Minibinder mutations against a RelE/StbE family toxin

The binder covered a patch of strands on its target, a RelE/StbE family addiction module toxin from Leptospiraceae, along with parts of the neighbouring helices and loops. This surface offered a strand edge, several hydrophobic side chains and clusters of acidic residues.

Target sequence: MFQIAETETFEEEIKALRLQQRFDKARKTIYSMLKENPYYGKKLKGNYAGLYRYRLGDYRLIYSIDEEEQIVFMLHVVQRKDAY

Starting binder, 74 residues: QVLRITQAEYLRAQARLMRRGLRVLRAARRRGEPMSFDEAVQRVNPSYAGASGHPKFIPGVAELYREYLREAAQ

Folding the sequences together gives this model.
Amino acid sequence: MFQIAETETFEEEIKALRLQQRFDKARKTIYSMLKENPYYGKKLKGNYAGLYRYRLGDYRLIYSIDEEEQIVFMLHVVQRKDAY
Amino acid sequence: QVLRITQAEYLRAQARLMRRGLRVLRAARRRGEPMSFDEAVQRVNPSYAGASGHPKFIPGVAELYREYLREAAQ
């Protein structure tokens, strides 16, 4: 089972979007899913190759997978219109 | 339950991956096997897809990648 690691950038973006309370419940559900299978998200291409995207309402979670260490790195939260 | 990491810690995790990829690449060269640096890293982590893929999201990753790519060319 994978562990979830949140970067400083990801935490700052959650705070800036004022998503701490509402997002916390949905985030826990998504994290439970990603811990079981981080490949549920959409694999990104081009300049963002190696990253994945998972939908959360009007937002998207951007993350990377370290299979060797069994870690999912949560990197960014972006709005749907800016999602890759 | 959820780890909190700094940018430096994330960069160190990426550096470990790239260093291991470099070792794979050098072993392939000793065998006469053609292999790119990106291919070597993918053998360590199959979800890796050209590690320079997000220099704009994570400060320092592109710089780190170029450093290892230069070392791989030696």

The structures and the effects on binding were all computed, so they are plausible estimates and not measurements. Each mutant was built on the best design so far and compared with it. Mutated positions always belong to the binder.

Mutant 1. The mutations were Q to Y at position 7, N to L at position 45 and A to M at position 49. Q7, in the first helix, had hydrogen-bonded through its backbone to target E8. In a loop, N45 had bonded to the backbone of target I65, and binder A49 had touched target A49. The mutant was expected to bind far more weakly than the starting design. It could not be placed reliably on the target, and no single mutation could be blamed.

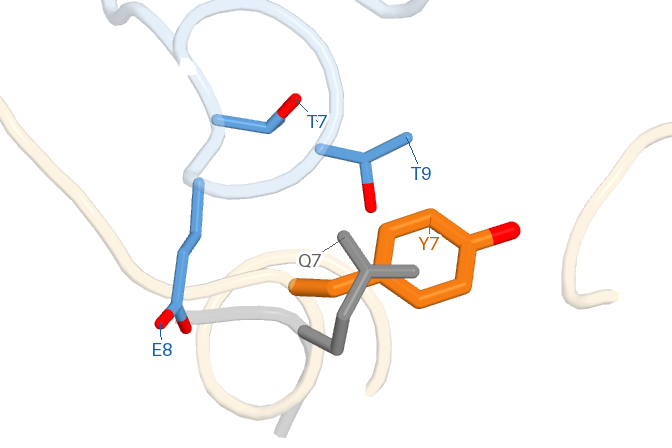
Q to Y at position 7, with the old side chain in gray, the new one in orange and target T7, E8 and T9 in blue. Only one of the repeated predictions is pictured each time, with dashes for its possible hydrogen bonds; a bond that most other predictions lack is treated as absent in the text.

Mutant 2. Q to D at position 7 changed only the residue whose backbone bonded to target E8. Predicted affinity went up, and this became the best design so far. D7 hydrogen-bonded to the backbone of target E8 and T9 and to the T9 side chain. Aspartate is well suited to the exposed backbone amides at the start of a helix, which probably outweighed the like charge of target E8 nearby.

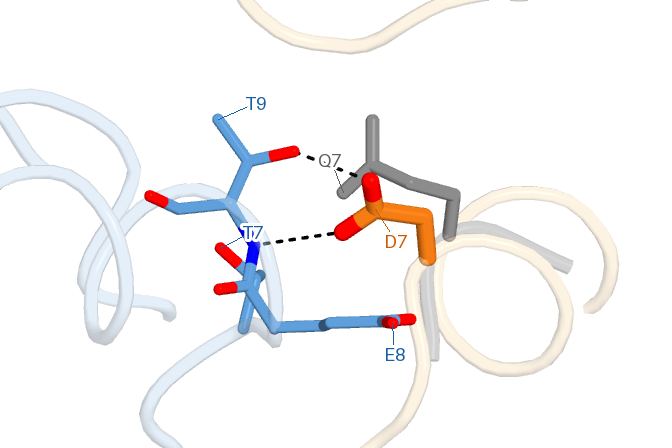
Q to D at position 7, beside target T7, E8 and T9.

Mutant 3. D to R at position 7 replaced the aspartate bonded to target E8 and T9. As modelled, the binder now bound less readily. R7 kept only a backbone hydrogen bond to target E8. A positive charge apparently could not make up for losing a short hydrogen-bond acceptor, even next to a glutamate.

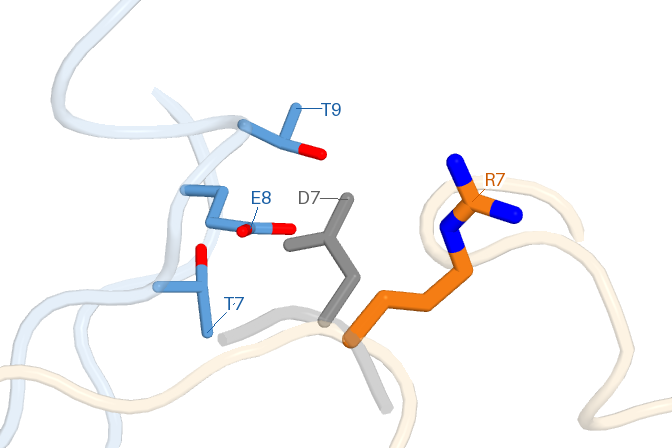
D to R at position 7, beside target T7, E8 and T9.

Mutant 4. R to E at position 20 reversed a charge in the first helix that had formed a salt bridge with target E68. Binding was expected to be weaker than for the best design so far. E20 found no lasting partner, although binder R16 now paired with target D66 and E68. That acidic stretch probably disfavored another carboxylate.

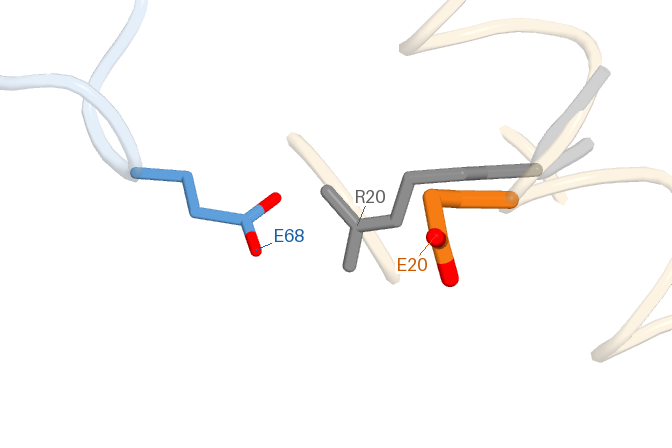
R to E at position 20, with target E68.

Mutant 5. Y to V at position 10 shrank a first-helix residue that had rested against target T7, F73 and L75. Predicted affinity fell sharply. Of the three, V10 reached only F73, suggesting that the aromatic ring was needed to span this largely hydrophobic patch.

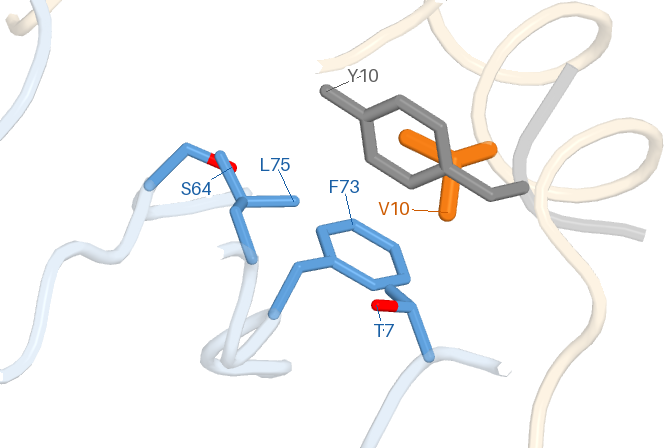
Y to V at position 10, with target T7, S64, F73 and L75.

Mutant 6. This combined D to K at position 7, Y to R at position 48 and I to T at position 58. D7 had bonded to target E8 and T9; in the loop, binder Y48 had grazed target G50, and I58 had lain against target T7, T9 and L75. The binder was now predicted to bind much less readily. K7 only brushed target E8, R48 grazed target G50, and T58 met target L51. Losing the D7 hydrogen bonds plausibly contributed, but the effects were not separated.

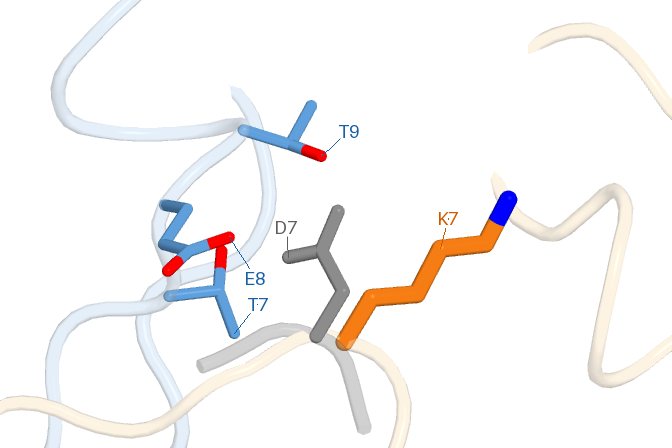
D to K at position 7, beside target T7, E8 and T9.

Mutant 7. I to Q at position 5 altered the binder's strand, where I5 had nestled against target A5, T7 and F73 while pairing backbone to backbone with target E6 and E8. Far weaker binding was expected. No dependable bound arrangement emerged. A polar amide was presumably a poor substitute for the hydrophobic side chain supporting the strand pairing.

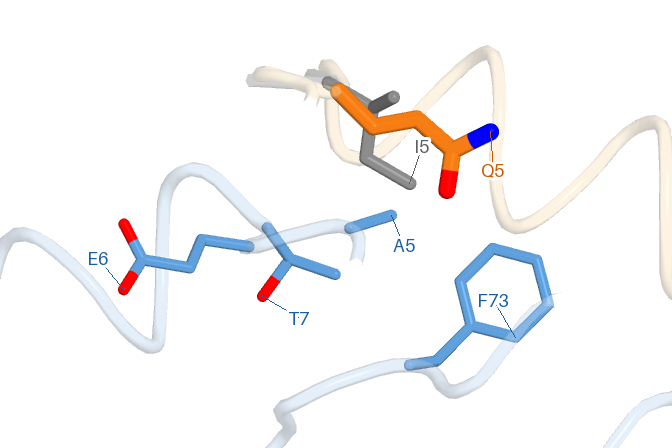
I to Q at position 5, with target A5, E6, T7 and F73.

Mutant 8. F to N at position 57 removed a ring in the loop that had contacted target Y48, L75 and H76. Computed affinity dropped steeply. N57 made no persistent contact, and neighbouring I58 lost target T9. The small polar residue probably could not fill the space that had anchored the loop.

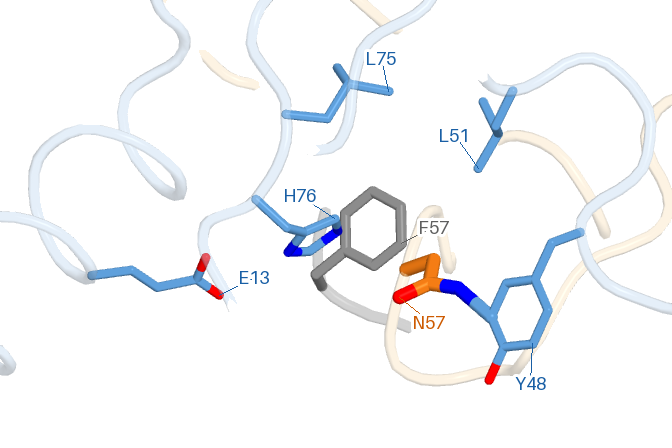
F to N at position 57, with target E13, Y48, L51, L75 and H76.

Mutant 9. A to V at position 49 enlarged a loop residue that had touched target L51. In the prediction, the binder bound less readily. V49 met target A49 and G50 instead, and binder S47 lost its hydrogen bond to the backbone of target G50. The branched side chain may have nudged the loop out of place.

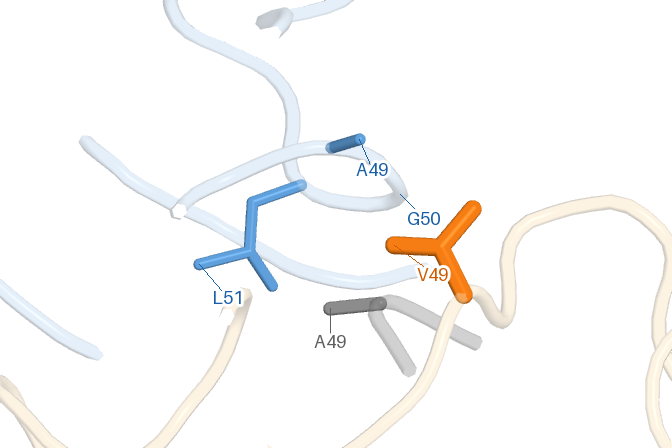
A to V at position 49, with target A49, G50 and L51.

Mutant 10. D to S at position 7 put a small neutral residue in place of the one bonded to target E8 and T9. The mutant was expected to bind more weakly. S7 made only glancing contact with both. Relieving the like-charge pairing seemed to be worth less than the carboxylate's hydrogen bonds.

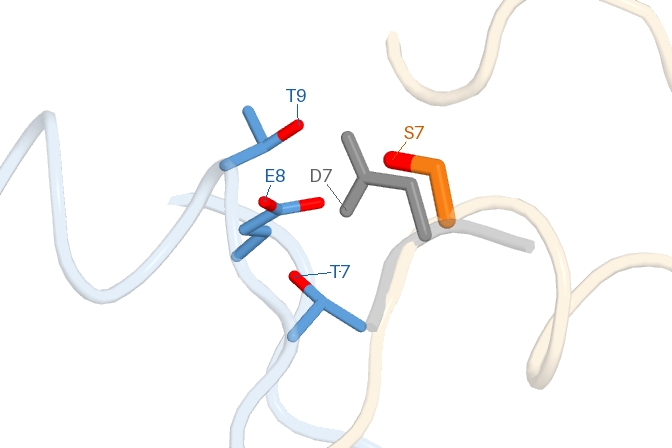
D to S at position 7, beside target T7, E8 and T9.

Mutant 11. The mutations were R to H at position 4, I to H at position 5 and A to I at position 49. R4 had formed a salt bridge with target E11, I5 had sat against target A5, T7 and F73, and binder A49 had touched target L51. Predicted affinity went far down. The complex was too uncertain to assign contacts. Other substitutions at positions 5 and 49 had fared poorly alone, so the cost of changing R4 remained unknown.

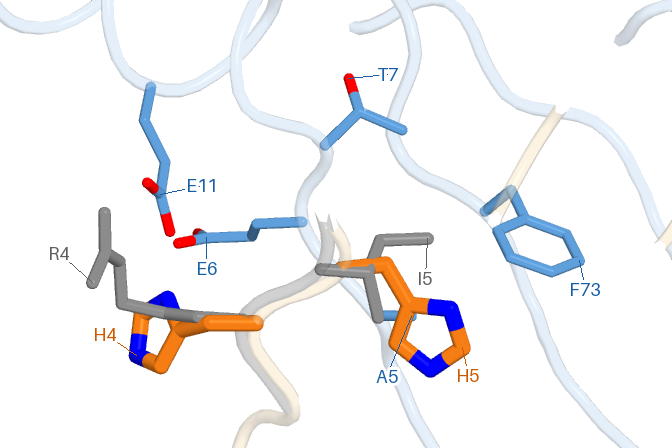
I to H at position 5 and R to H at position 4, with target A5, E6, T7, E11 and F73.

Mutant 12. This combined L to I at position 3, I to H at position 5 and I to V at position 58. L3 had touched target Q3 and A5, I5 target A5, T7 and F73, and I58 target T7, T9 and L75. The modelled binder bound far less readily. The strand kept its backbone hydrogen bonds, but I3 lost target A5, H5 lost target T7 and F73, and V58 scarcely reached target L75. Backbone pairing was apparently insufficient once side-chain packing thinned.

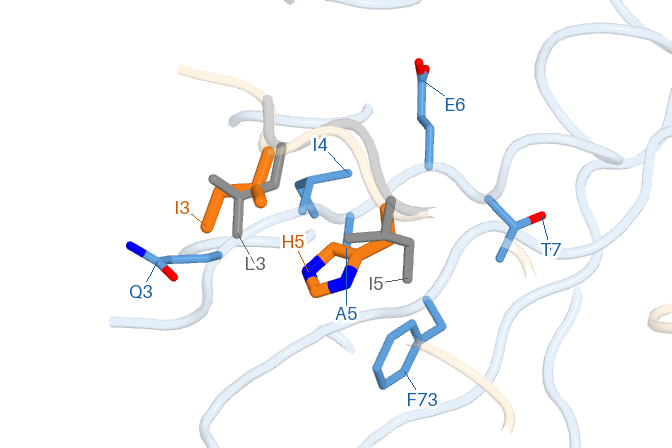
I to H at position 5 and L to I at position 3, with target Q3, I4, A5, E6, T7 and F73.

Mutant 13. I to E at position 5 came with R to H at position 20 and A to Q at position 49. The old residues had supplied, respectively, packing around target F73, the salt bridge to target E68 and contact with target L51. Much weaker binding was expected. No reliable placement was found. A charge at the hydrophobic position 5 was a likely liability, though all three mutations may have contributed.

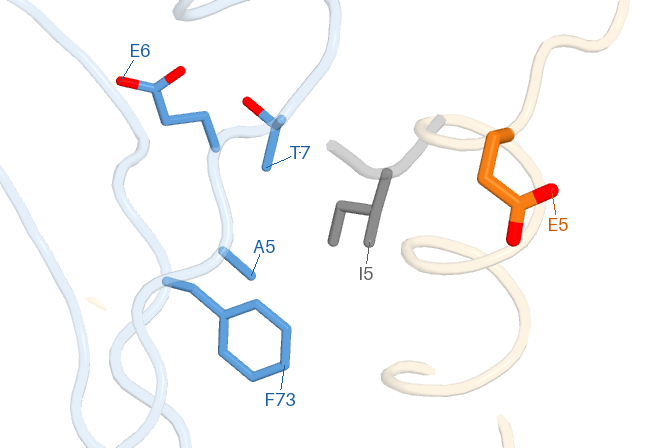
I to E at position 5, with the mutant laid onto the earlier design's pose beside target A5, E6, T7 and F73.

Mutant 14. The mutations were L to K at position 25, Y to R at position 48 and I to E at position 58. L25, in the first helix, had made no regular contact, binder Y48 had grazed target G50, and I58 had touched target T7, T9 and L75. Predicted affinity rose, and all three were carried forward with D7. K25 stayed off the interface, R48 settled against target G50, and E58 lay against target L51. Binder Y10, A13 and S47 gained contacts with target S64, F73 and Y52, respectively. The gain may have reflected this broader resettling and could not be assigned to one mutation.

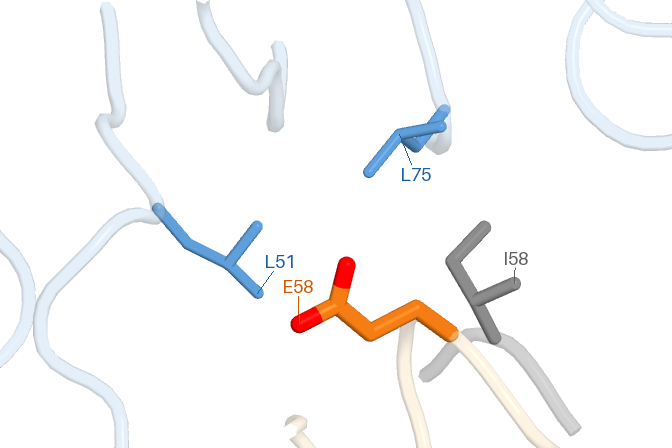
I to E at position 58, with the old binder laid onto the new pose beside target L51 and L75.

Mutant 15. G to I at position 53 added a side chain at a loop site without a stable target contact. The binder was now computed to bind less readily. I53 merely brushed target N47, so contacts did not explain the result. The loop may have needed glycine's backbone freedom.

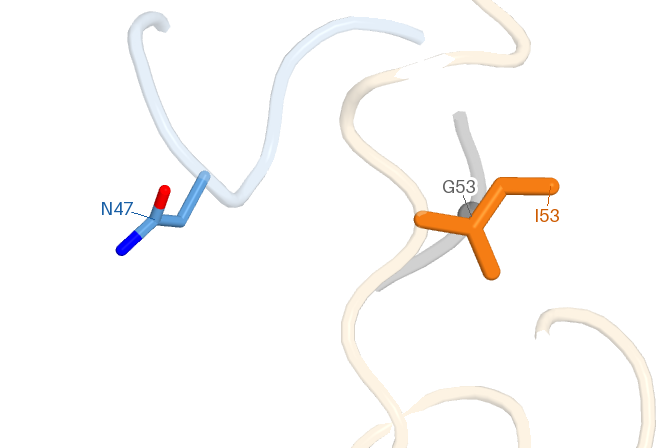
G to I at position 53, with target N47.

Mutant 16. H to R at position 54 replaced a loop residue that had leaned on target Y48. Binding was expected to be far weaker than for the best design so far. R54 held no contact, binder F57 lost its backbone hydrogen bond to target H76, and binder R48 came away from target G50. The compact ring had probably helped to seat the whole loop.

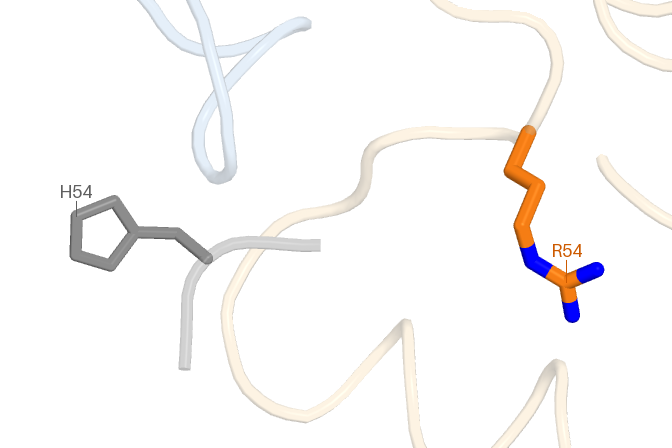
H to R at position 54, with the old binder laid onto the new pose and no target residue close enough to draw.

Mutant 17. S to N at position 52 changed a loop residue with no consistent target partner. Predicted affinity fell a long way. N52 lightly touched target A49, and binder F57 lost target V78. These small changes hardly explained so large an effect, though serine may have supported the loop's shape.

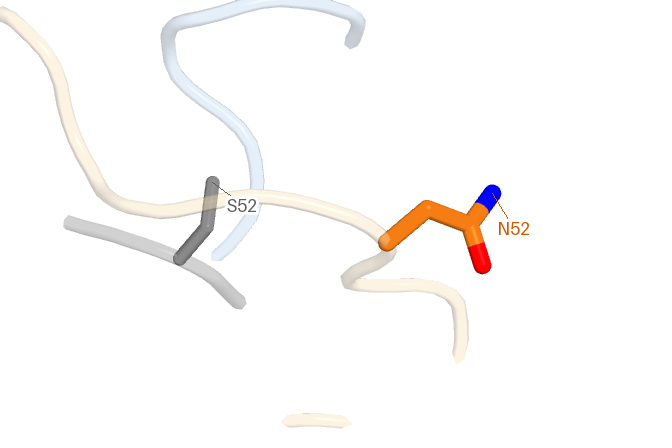
S to N at position 52, with the old binder laid onto the new pose and no target residue in drawing range.

Mutant 18. This combined Q to E at position 1, S to N at position 52 and E to K at position 58. The terminal Q1 had skimmed target I4 and K35, S52 had lacked a partner, and E58 had rested on target L51. The binder was predicted to bind much less readily. E1 made the same faint contacts, N52 grazed target G46, N47 and A49, and K58 formed a salt bridge with target E12. Binder H54 lost target Y48, and F57 lost target L51. N52, already costly alone, may have accounted for the decline.

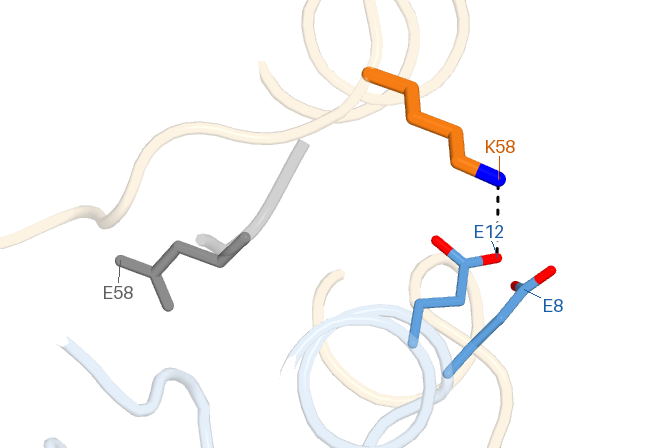
E to K at position 58, with the old binder laid onto the new pose beside target E8 and E12.

Mutant 19. D to E at position 38 lengthened a second-helix residue that had no sustained contact with the target. Stronger binding was expected, and the mutation was kept. E38 also stayed off the interface, so contacts offered no explanation. Glutamate generally suits helices better than aspartate and may have steadied the fold.

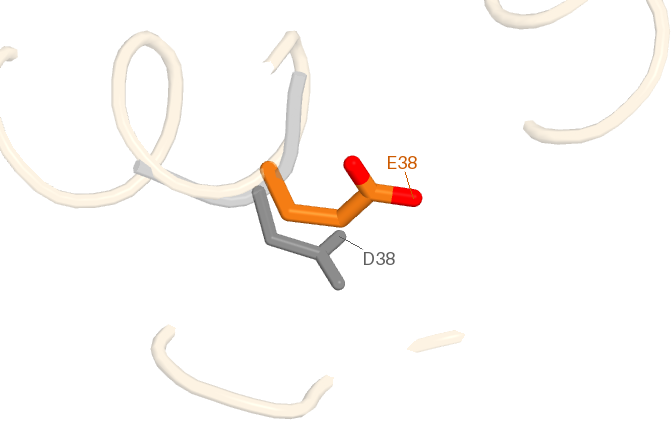
D to E at position 38, with no target residue near enough to draw.

Mutant 19 was the best design overall, predicted to bind far better than the starting design and with a confidently modelled interface. It carried Q to D at position 7, L to K at position 25, D to E at position 38, Y to R at position 48 and I to E at position 58.

Final binder: QVLRITDAEYLRAQARLMRRGLRVKRAARRRGEPMSFEEAVQRVNPSRAGASGHPKFEPGVAELYREYLREAAQ

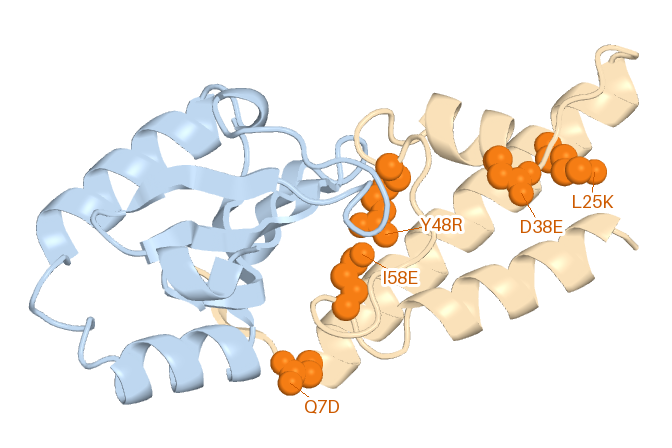
The final complex, with the target in pale blue, the binder in pale orange and the side chains that differ from the start as orange spheres.

The predictions favored a binder strand paired with the backbone of target I4, E6 and E8, supported by hydrophobic packing. Isoleucine at binder position 5 and a large aromatic residue at position 10 covered the area around target F73, while phenylalanine at position 57 anchored the loop near target Y48 and H76. Among polar residues, they favored aspartate at position 7, accepting hydrogen bonds around target T9, and arginine at position 20, facing target E68. Binder R4 paired with target E11 but was never tested alone.

The loop did best with small residues at positions 49, 52 and 53 and histidine at 54. Binder K25, R48 and E58 were favored as a set, and E38 helped from outside the interface. The predictions argued against polar replacements at positions 5 and 57, a small side chain at 10, an acid at 20 and extra bulk at the small loop positions. Although the surface was acidic, they also disfavored a positive charge at position 7, where hydrogen-bond geometry appeared to matter more.